An antibody Fv against Arabidopsis self-incompatibility protein S1

The binder covers a surface of plant self-incompatibility protein S1, from Arabidopsis, made of several strands and their adjoining loops. Hydrophobic, polar and charged side chains all lie within this patch.

Target sequence: MNRFLFFISFIAIYSRVNEACEKNEIVIINDLGPGRILQYHCRYPKKDFGVQYLNFDAIKTIQLRDEGFNITKWHCLLKHGLNMRYHKDILVYSQNTRAPQCGQVRVWTARLGMIWFKASYDVPSGRSLYWDY

Starting antibody Fv: VH: EVQLQQSGPELVKPGASVKISCKASGYDFRLSKIHWVKQSHGKSLEWVGYTAPFDDFIGYNQKFKSKATLTLDNSSRTAYMELRSLTSEDSAVYYCVRLLVDDSDKEFLYWGQGTTLTVSS VL: DIKMTQSPSSMYASLGERVTITCKASQGISNYLSWFQQKPGKSPKTLIYRASNLHDGVPSRFSGSGSGQDYSLTISSLEYEDMGIYYCLQRYSEPWTFGAGTKLELK

Binder residues are labelled HC (heavy chain) or LC (light chain), and unlabelled residues belong to the target. Numbering is sequential along each chain and follows no antibody scheme. All structures and changes in binding here are predicted, not measured. Each step mutates the incumbent, the best design so far, and is compared with it.

Step 1. HC Val101, in CDR-H3, rests against target Asp57 and Ala58 and forms a backbone hydrogen bond with Ile59. Does HC Val101Pro hurt binding?

Prediction: Yes, it hurts greatly, and the starting design stays. The variant has no reliable pose. Proline lacks a backbone NH and restricts the chain, so it probably spoils the pairing with the target strand.

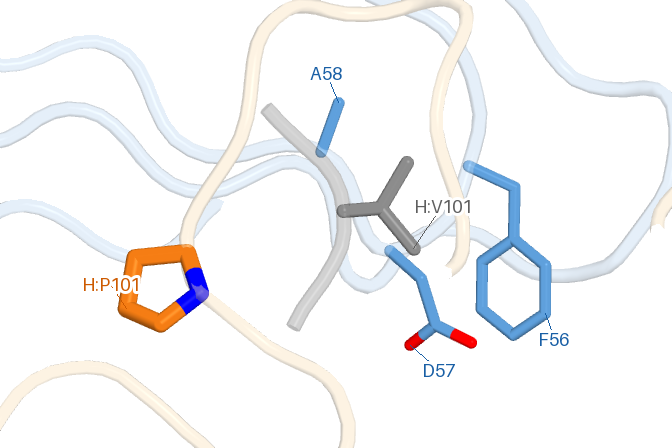
HC Val101Pro is laid onto the earlier pose, with the old side chain gray, the new one orange, and target Phe56, Asp57 and Ala58 blue. These views use one predicted model apiece and draw its polar contacts as dashes; the description keeps to bonds found in a majority of the models.

Step 2. HC Phe54, in CDR-H2, lies against target Ile29. How does HC Phe54Pro alter recognition of the target?

Prediction: Recognition worsens sharply, and the mutation is dropped. The complex cannot be modelled with confidence. Losing a broad hydrophobic contact, distorting the loop, or both could be responsible.

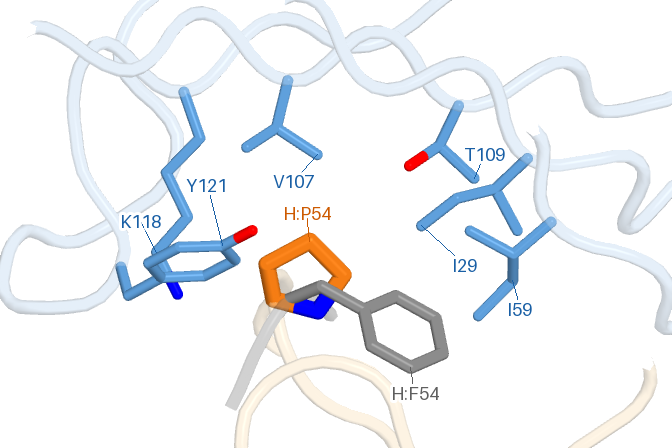
HC Phe54Pro is shown with target Ile29, Ile59, Val107 and Tyr121.

Step 3. In CDR-H1, HC Arg30 contacts target Tyr121, and HC Lys33 forms salt bridges with Asp31 and Asp57. HC Asp105 hydrogen-bonds to Asn55, while LC Tyr32 grazes Gly35 and Phe56. Is the combination of HC Arg30Phe, HC Lys33Arg, HC Asp105Thr and LC Tyr32Leu favourable or unfavourable?

Prediction: Neither; it looks neutral, and the incumbent stays. HC Phe30 still meets Tyr121, and HC Arg33 keeps the salt bridges while adding a bond to the Asp57 backbone. HC Tyr27 gains a hydrogen bond to Glu25, and HC Asp103 a backbone bond to Ile59. However, HC Thr105 touches Asn55 without a hydrogen bond, and LC Leu32 makes no lasting contact. Gains and losses may cancel.

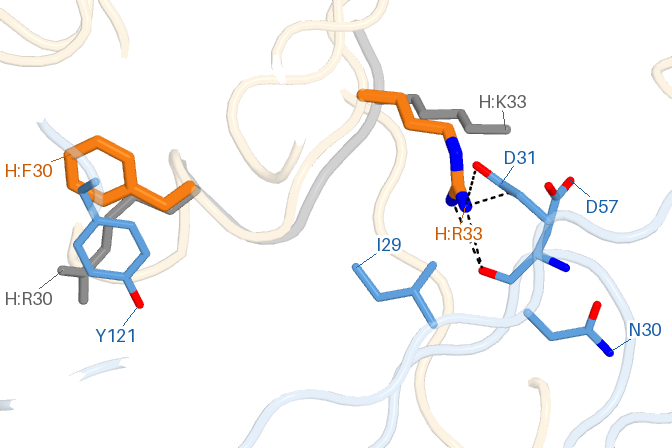
HC Lys33Arg and HC Arg30Phe are shown with target Asp31, Asp57 and Tyr121.

Step 4. HC Asp105, in CDR-H3, sits against target Asn55 and hydrogen-bonds to it. Would HC Asp105Tyr disrupt binding?

Prediction: Yes, severely, and the mutation is discarded. No dependable pose emerges. Since threonine is tolerated within the previous combination, the likely difficulty is fitting a large ring into a site suited to small polar groups.

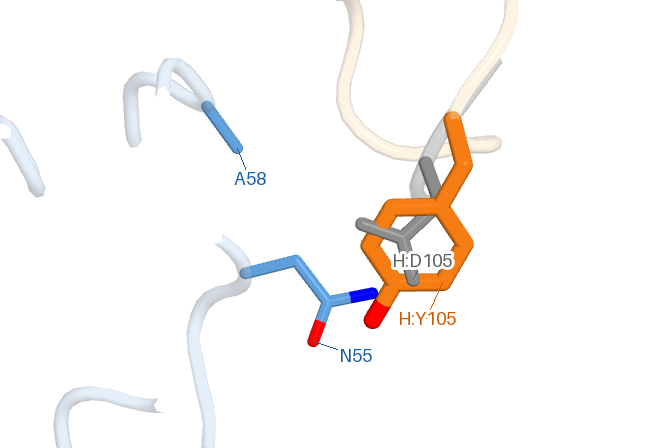
HC Asp105Tyr is shown with target Asn55 and Ala58.

Step 5. HC Arg30 leans on target Tyr121, and HC Phe54 on Ile29. Do HC Arg30His and HC Phe54Tyr hurt binding?

Prediction: No, they help, and this design becomes the incumbent. HC His30 keeps the Tyr121 contact. HC Tyr54 retains Ile29, reaches Thr109 and hydrogen-bonds to Asp31, while HC Asp103 gains a backbone bond to Ile59. Adding a hydroxyl without giving up the ring plausibly suits this partly polar patch, but either mutation could supply the benefit.

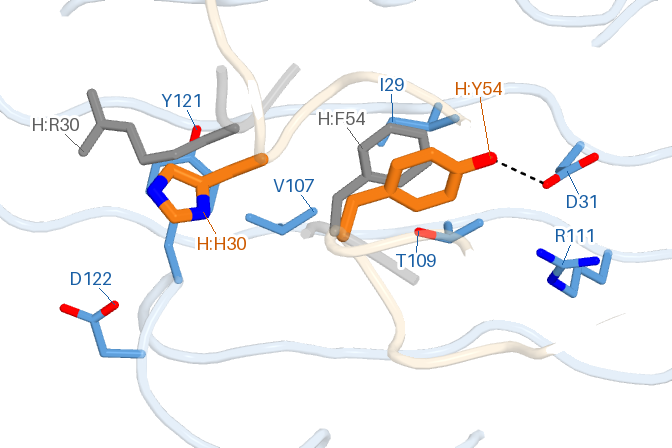
HC Phe54Tyr and HC Arg30His are shown with target Ile29, Asp31, Thr109 and Tyr121.

Step 6. HC His30 contacts target Tyr121, and HC Leu99, in CDR-H3, only brushes Asp57. How do HC His30Arg and HC Leu99Met alter recognition?

Prediction: Recognition worsens, so neither is kept. The new residues touch the same partners as the old, and HC Tyr54 gains contact with Tyr121, but the backbone bond from HC Asp103 to Ile59 disappears. So far that bond appears only when HC Arg30 is replaced, which suggests an indirect effect, although the methionine may also matter.

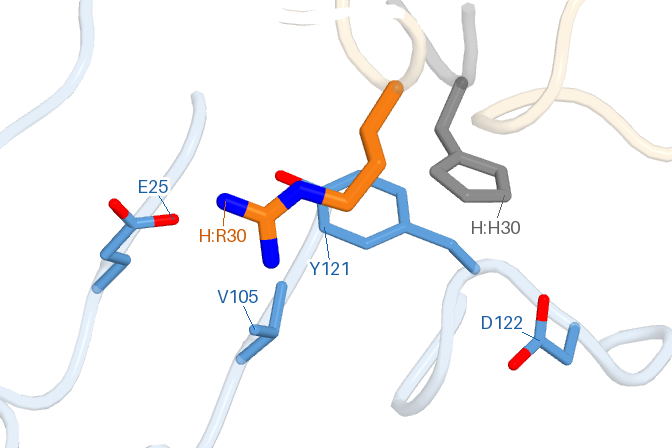
HC His30Arg is shown with target Glu25, Tyr121 and Asp122.

Step 7. HC Lys33 pairs with target Asp31 and Asp57, and the backbone of HC Pro53, in CDR-H2, hydrogen-bonds to Lys118. Are HC Lys33Phe and HC Pro53Tyr together favourable or unfavourable?

Prediction: Strongly unfavourable, and the incumbent stays. The binder's placement becomes uncertain. Removing a positive charge beside acidic residues is a likely cause, though the mutations are not tested separately.

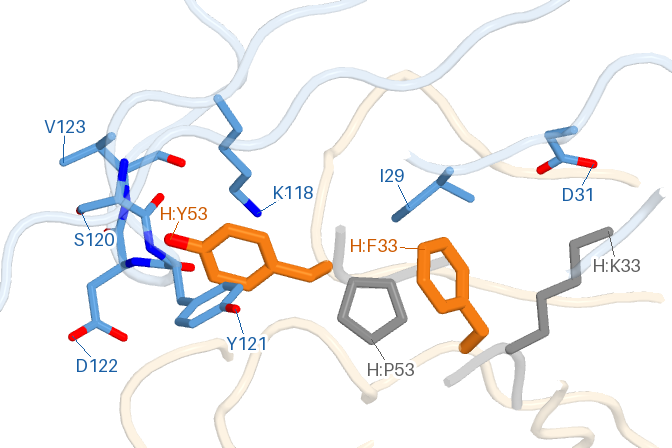
HC Lys33Phe and HC Pro53Tyr are laid onto the earlier pose beside target Ile29, Asp31, Lys118 and Tyr121.

Step 8. HC Asp55, in CDR-H2, touches target Thr109 and forms a salt bridge with Arg111, while lying near the like charge of Asp31. Would HC Asp55Ser disrupt binding?

Prediction: No, it enhances binding and is carried forward. HC Ser55 merely skims Lys118, and LC Tyr32 loses its packing against Pro34 and Phe56. Relief of the repulsion from Asp31 probably outweighs the lost contacts. A salt bridge has to be judged together with the other charges around it.

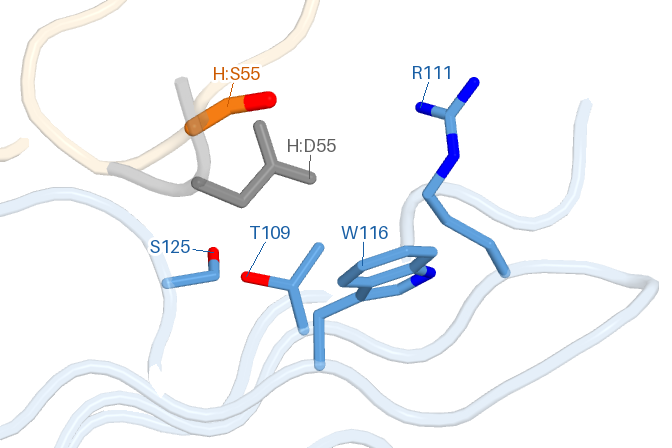
HC Asp55Ser is shown with target Thr109, Arg111 and Trp116.

Step 9. LC Arg91, in CDR-L3, forms a salt bridge with target Asp57. Does LC Arg91Asn hurt binding?

Prediction: Yes, it hurts, and the arginine stays. LC Asn91 makes only glancing contact with Pro34. Hydrogen bonds from HC Asp103 to Ile59 and from HC Asp105 to Asn55 also vanish, although LC Tyr32 gains contacts with Pro34 and Gly35. The salt bridge may help hold neighbouring CDR-H3 against the target.

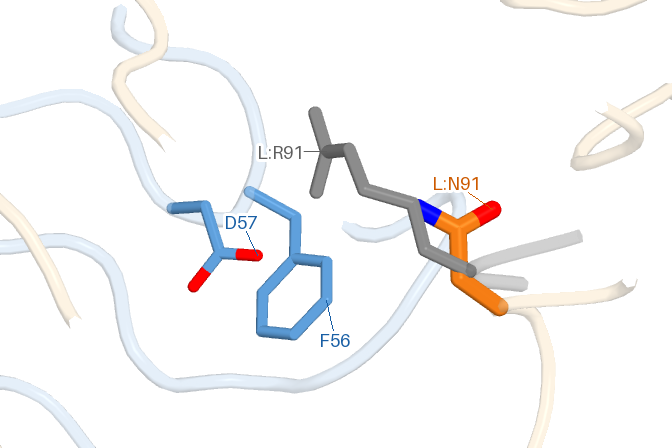
LC Arg91Asn is shown with target Phe56 and Asp57.

Step 10. HC Asp105 hydrogen-bonds to target Asn55, while LC Ser30, in CDR-L1, has no persistent partner. How do HC Asp105Asn and LC Ser30Leu alter recognition?

Prediction: Recognition improves, and both join the incumbent. HC Asn105 stays against Asn55 and bonds to its backbone. LC Leu30 just reaches Gly35, and nearby LC Tyr32 now meets Pro34 and bonds to the Gly35 backbone. Better seating of CDR-L1 may explain the gain, but this step isolates neither mutation.

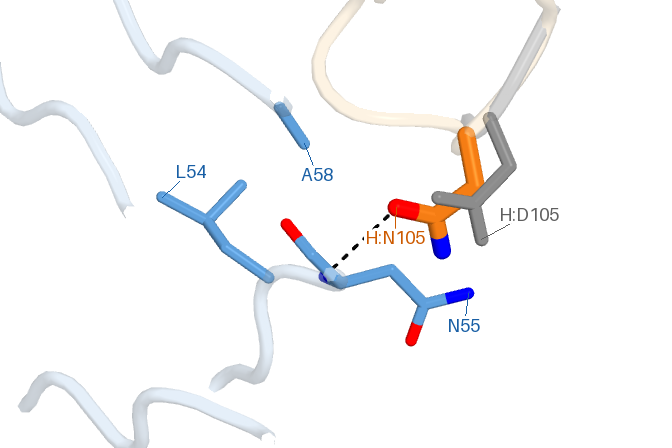
HC Asp105Asn is shown with target Leu54, Asn55 and Ala58.

Step 11. HC His30 contacts target Tyr121, and HC Asp103 has a backbone bond to Ile59 and a salt bridge to Lys60. HC Leu99 lightly touches Asp57, as LC Arg50 does Asn55. Is the set HC His30Leu, HC Leu99Glu, HC Asp103Glu and LC Arg50Met favourable or unfavourable?

Prediction: Very unfavourable, and none is kept. HC Leu30 and HC Glu103 preserve the earlier contacts, and LC Met50 loses touch with the target. HC Glu99 puts a negative charge beside Asp57, making repulsion the leading suspect.

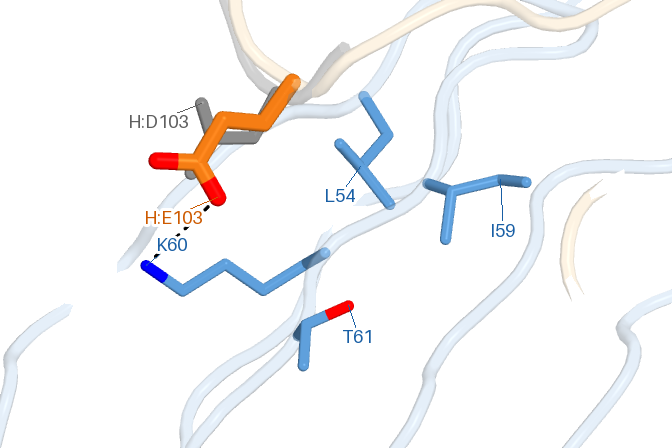
HC Asp103Glu is shown with target Ile59, Lys60 and Thr61.

Step 12. HC Pro53 grazes target Lys118 and Tyr121, HC Tyr54 lies against Ile29 and Tyr121, HC Phe57 covers Arg111 and Trp116, and HC Leu100 brushes Ile59. Would HC Pro53Leu, HC Tyr54Phe, HC Phe57Asp and HC Leu100Phe disrupt binding?

Prediction: No, binding looks undisturbed, and the incumbent stays. HC Leu53 meets Tyr121 and bonds through its backbone to Lys118, HC Phe54 keeps Ile29, and HC Phe100 presses on Ile59. HC Asp57 forms a salt bridge with Arg111 but lies near target Asp31. Added packing may offset that repulsion and the lost Trp116 contact.

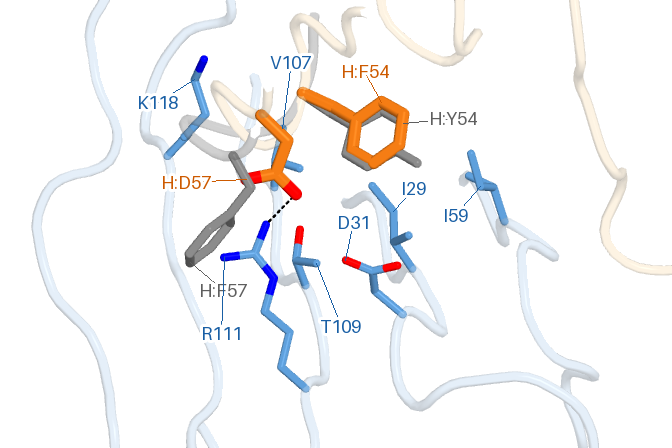
HC Tyr54Phe and HC Phe57Asp are shown with target Ile29, Asp31 and Arg111.

Step 13. HC Asp103 pairs with the backbone of target Ile59 and meets Lys60 through both packing and a salt bridge. Does HC Asp103Ala hurt binding?

Prediction: No, binding is essentially unchanged, and the incumbent is retained. HC Ala103 loses the salt bridge but keeps the backbone bond and the packing. The charge pair therefore seems to add little, perhaps because water competes well for both charges.

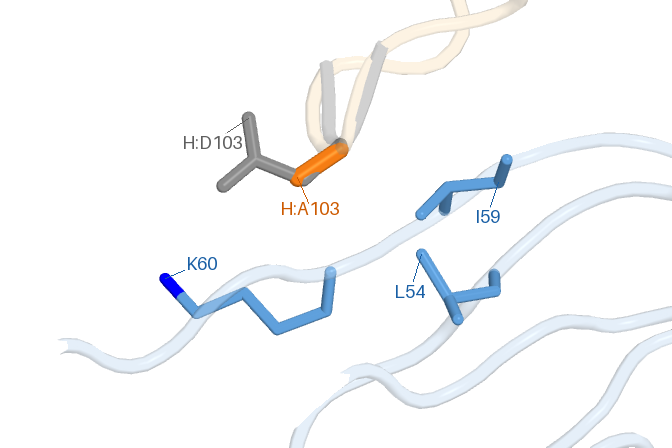
HC Asp103Ala is shown with target Leu54, Ile59 and Lys60.

Step 14. HC Pro53 lies at the fringe of target Lys118 and Tyr121, and HC Asp103 engages Ile59 and Lys60. LC Ile29 and LC Trp96 make no lasting target contact. How do HC Pro53Trp, HC Asp103Ala, LC Ile29Val and LC Trp96Leu alter recognition?

Prediction: Recognition improves, and all four are carried forward. HC Trp53 remains peripheral, HC Ala103 keeps the backbone bond and packing, and neither new LC residue engages the target. Elsewhere, HC Tyr54 gains packing with Ile59, and framework HC Asn74 with Asp122. HC Lys33 loses its bridge to Asp31, and hydrogen bonds to the Tyr121 and Gly35 backbones are lost. These contacts do not clearly explain the gain.

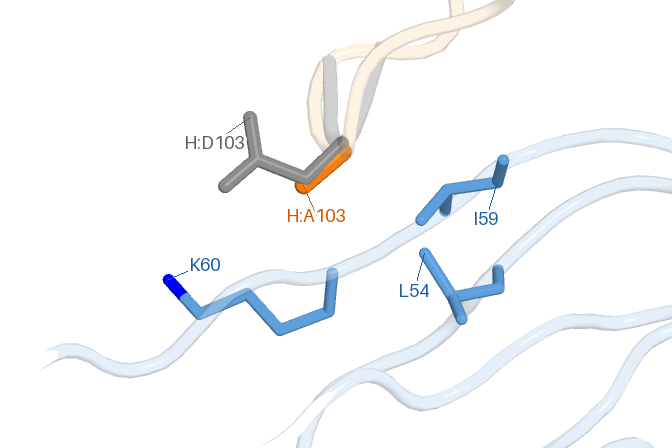
Target Leu54, Ile59 and Lys60 are drawn beside HC Asp103Ala.

Step 15. HC Lys33 pairs with target Asp57. HC Asp56 forms a salt bridge with Lys118, touches Pro124 and hydrogen-bonds to Ser125. HC Val101 lies along Asp57, Ala58 and the Ile59 backbone, while HC Asp102 skims Ala58 and Ile59. Are HC Lys33Asn, HC Asp56Tyr, HC Val101Asn and HC Asp102Ile together favourable or unfavourable?

Prediction: Highly unfavourable, and the set is rejected. No trustworthy pose is found. Removing complementary charges while making a hydrophobic contact polar probably costs too much, but the blame cannot be divided.

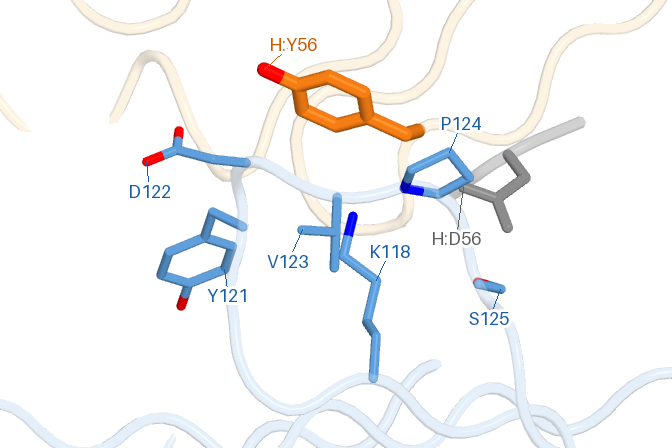
HC Asp56Tyr is shown with target Lys118, Pro124 and Ser125.

Step 16. HC Asn105 bonds to the backbone of target Asn55, while HC Leu109, also in CDR-H3, has no regular target contact. Would HC Asn105Asp and HC Leu109Ile disrupt binding?

Prediction: No, binding looks about the same, and the incumbent stays. HC Asp105 still touches and hydrogen-bonds to Asn55, and HC Ile109 remains outside the interface. Either small polar residue seems to serve, which cautions against crediting step 10 to the asparagine alone.

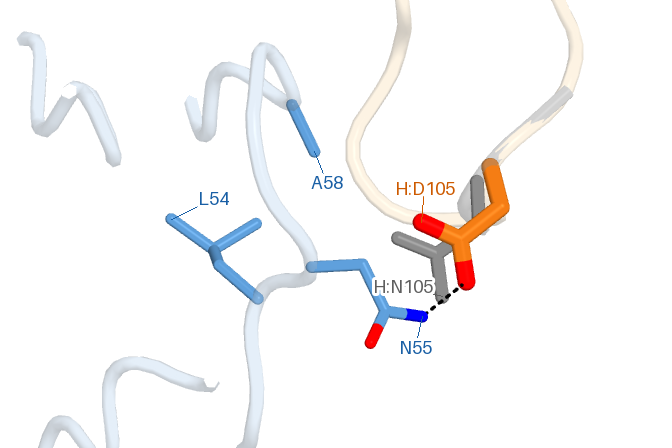
HC Asn105Asp is shown with target Leu54, Asn55 and Ala58.

Step 17. HC Asn105 sits against target Asn55, and HC Phe108, in the same loop, has no stable partner on the target. Do HC Asn105Asp and HC Phe108Tyr hurt binding?

Prediction: No, binding is essentially unchanged, and neither is adopted. HC Asp105 again hydrogen-bonds to Asn55, and HC Tyr108 adds no contact. Size appears to matter more than charge at HC position 105.

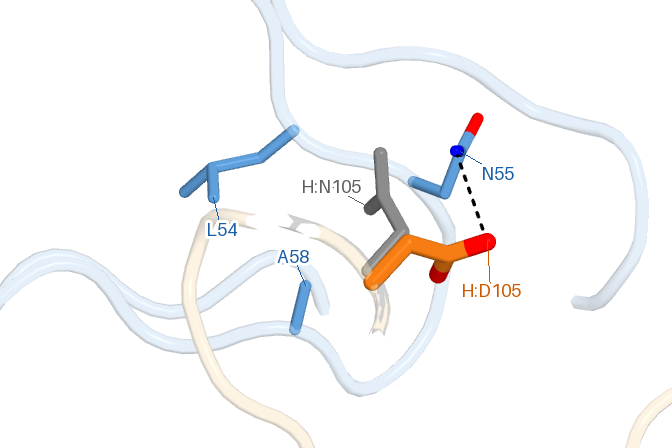
Target Leu54, Asn55 and Ala58 are drawn beside HC Asn105Asp.

The best design overall is the incumbent from step 14: VH: EVQLQQSGPELVKPGASVKISCKASGYDFHLSKIHWVKQSHGKSLEWVGYTAWYSDFIGYNQKFKSKATLTLDNSSRTAYMELRSLTSEDSAVYYCVRLLVDASNKEFLYWGQGTTLTVSS VL: DIKMTQSPSSMYASLGERVTITCKASQGVLNYLSWFQQKPGKSPKTLIYRASNLHDGVPSRFSGSGSGQDYSLTISSLEYEDMGIYYCLQRYSEPLTFGAGTKLELK

Its HC carries Arg30His, Pro53Trp, Phe54Tyr, Asp55Ser, Asp103Ala and Asp105Asn, and its LC carries Ile29Val, Ser30Leu and Trp96Leu. It is predicted to bind far better than the starting design, with a confidently modelled interface.

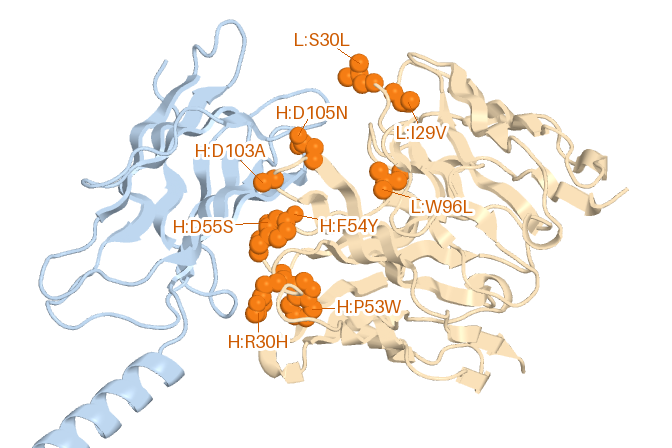
The whole final complex shows the target in pale blue, the binder in pale orange, and side chains that differ from the start as orange spheres.

Against this target, the predictions favour a CDR-H3 that pairs with the Ile59 backbone through HC positions 101 and 103. Valine suits the first, and alanine suffices at the second. They favour a small polar residue at HC position 105 beside Asn55, and positive charges at HC position 33 and LC position 91 facing Asp57.

They also favour an aromatic ring at HC position 54 over Ile29, with a small neutral neighbour at HC position 55. In the final model, HC Asp56 engages Lys118 and Ser125. Further packing comes from HC His30 on Tyr121, HC Leu31 on Val27, Ile59 and Thr61, HC Phe57 on Arg111 and Trp116, and LC Tyr32 and LC Tyr92 on Pro34, though none of these is tested alone.

The predictions argue against proline at HC positions 54 and 101, a bulky ring at HC position 105, removing the positive charges around target Asp57, and placing acidic side chains close to target Asp31 or Asp57.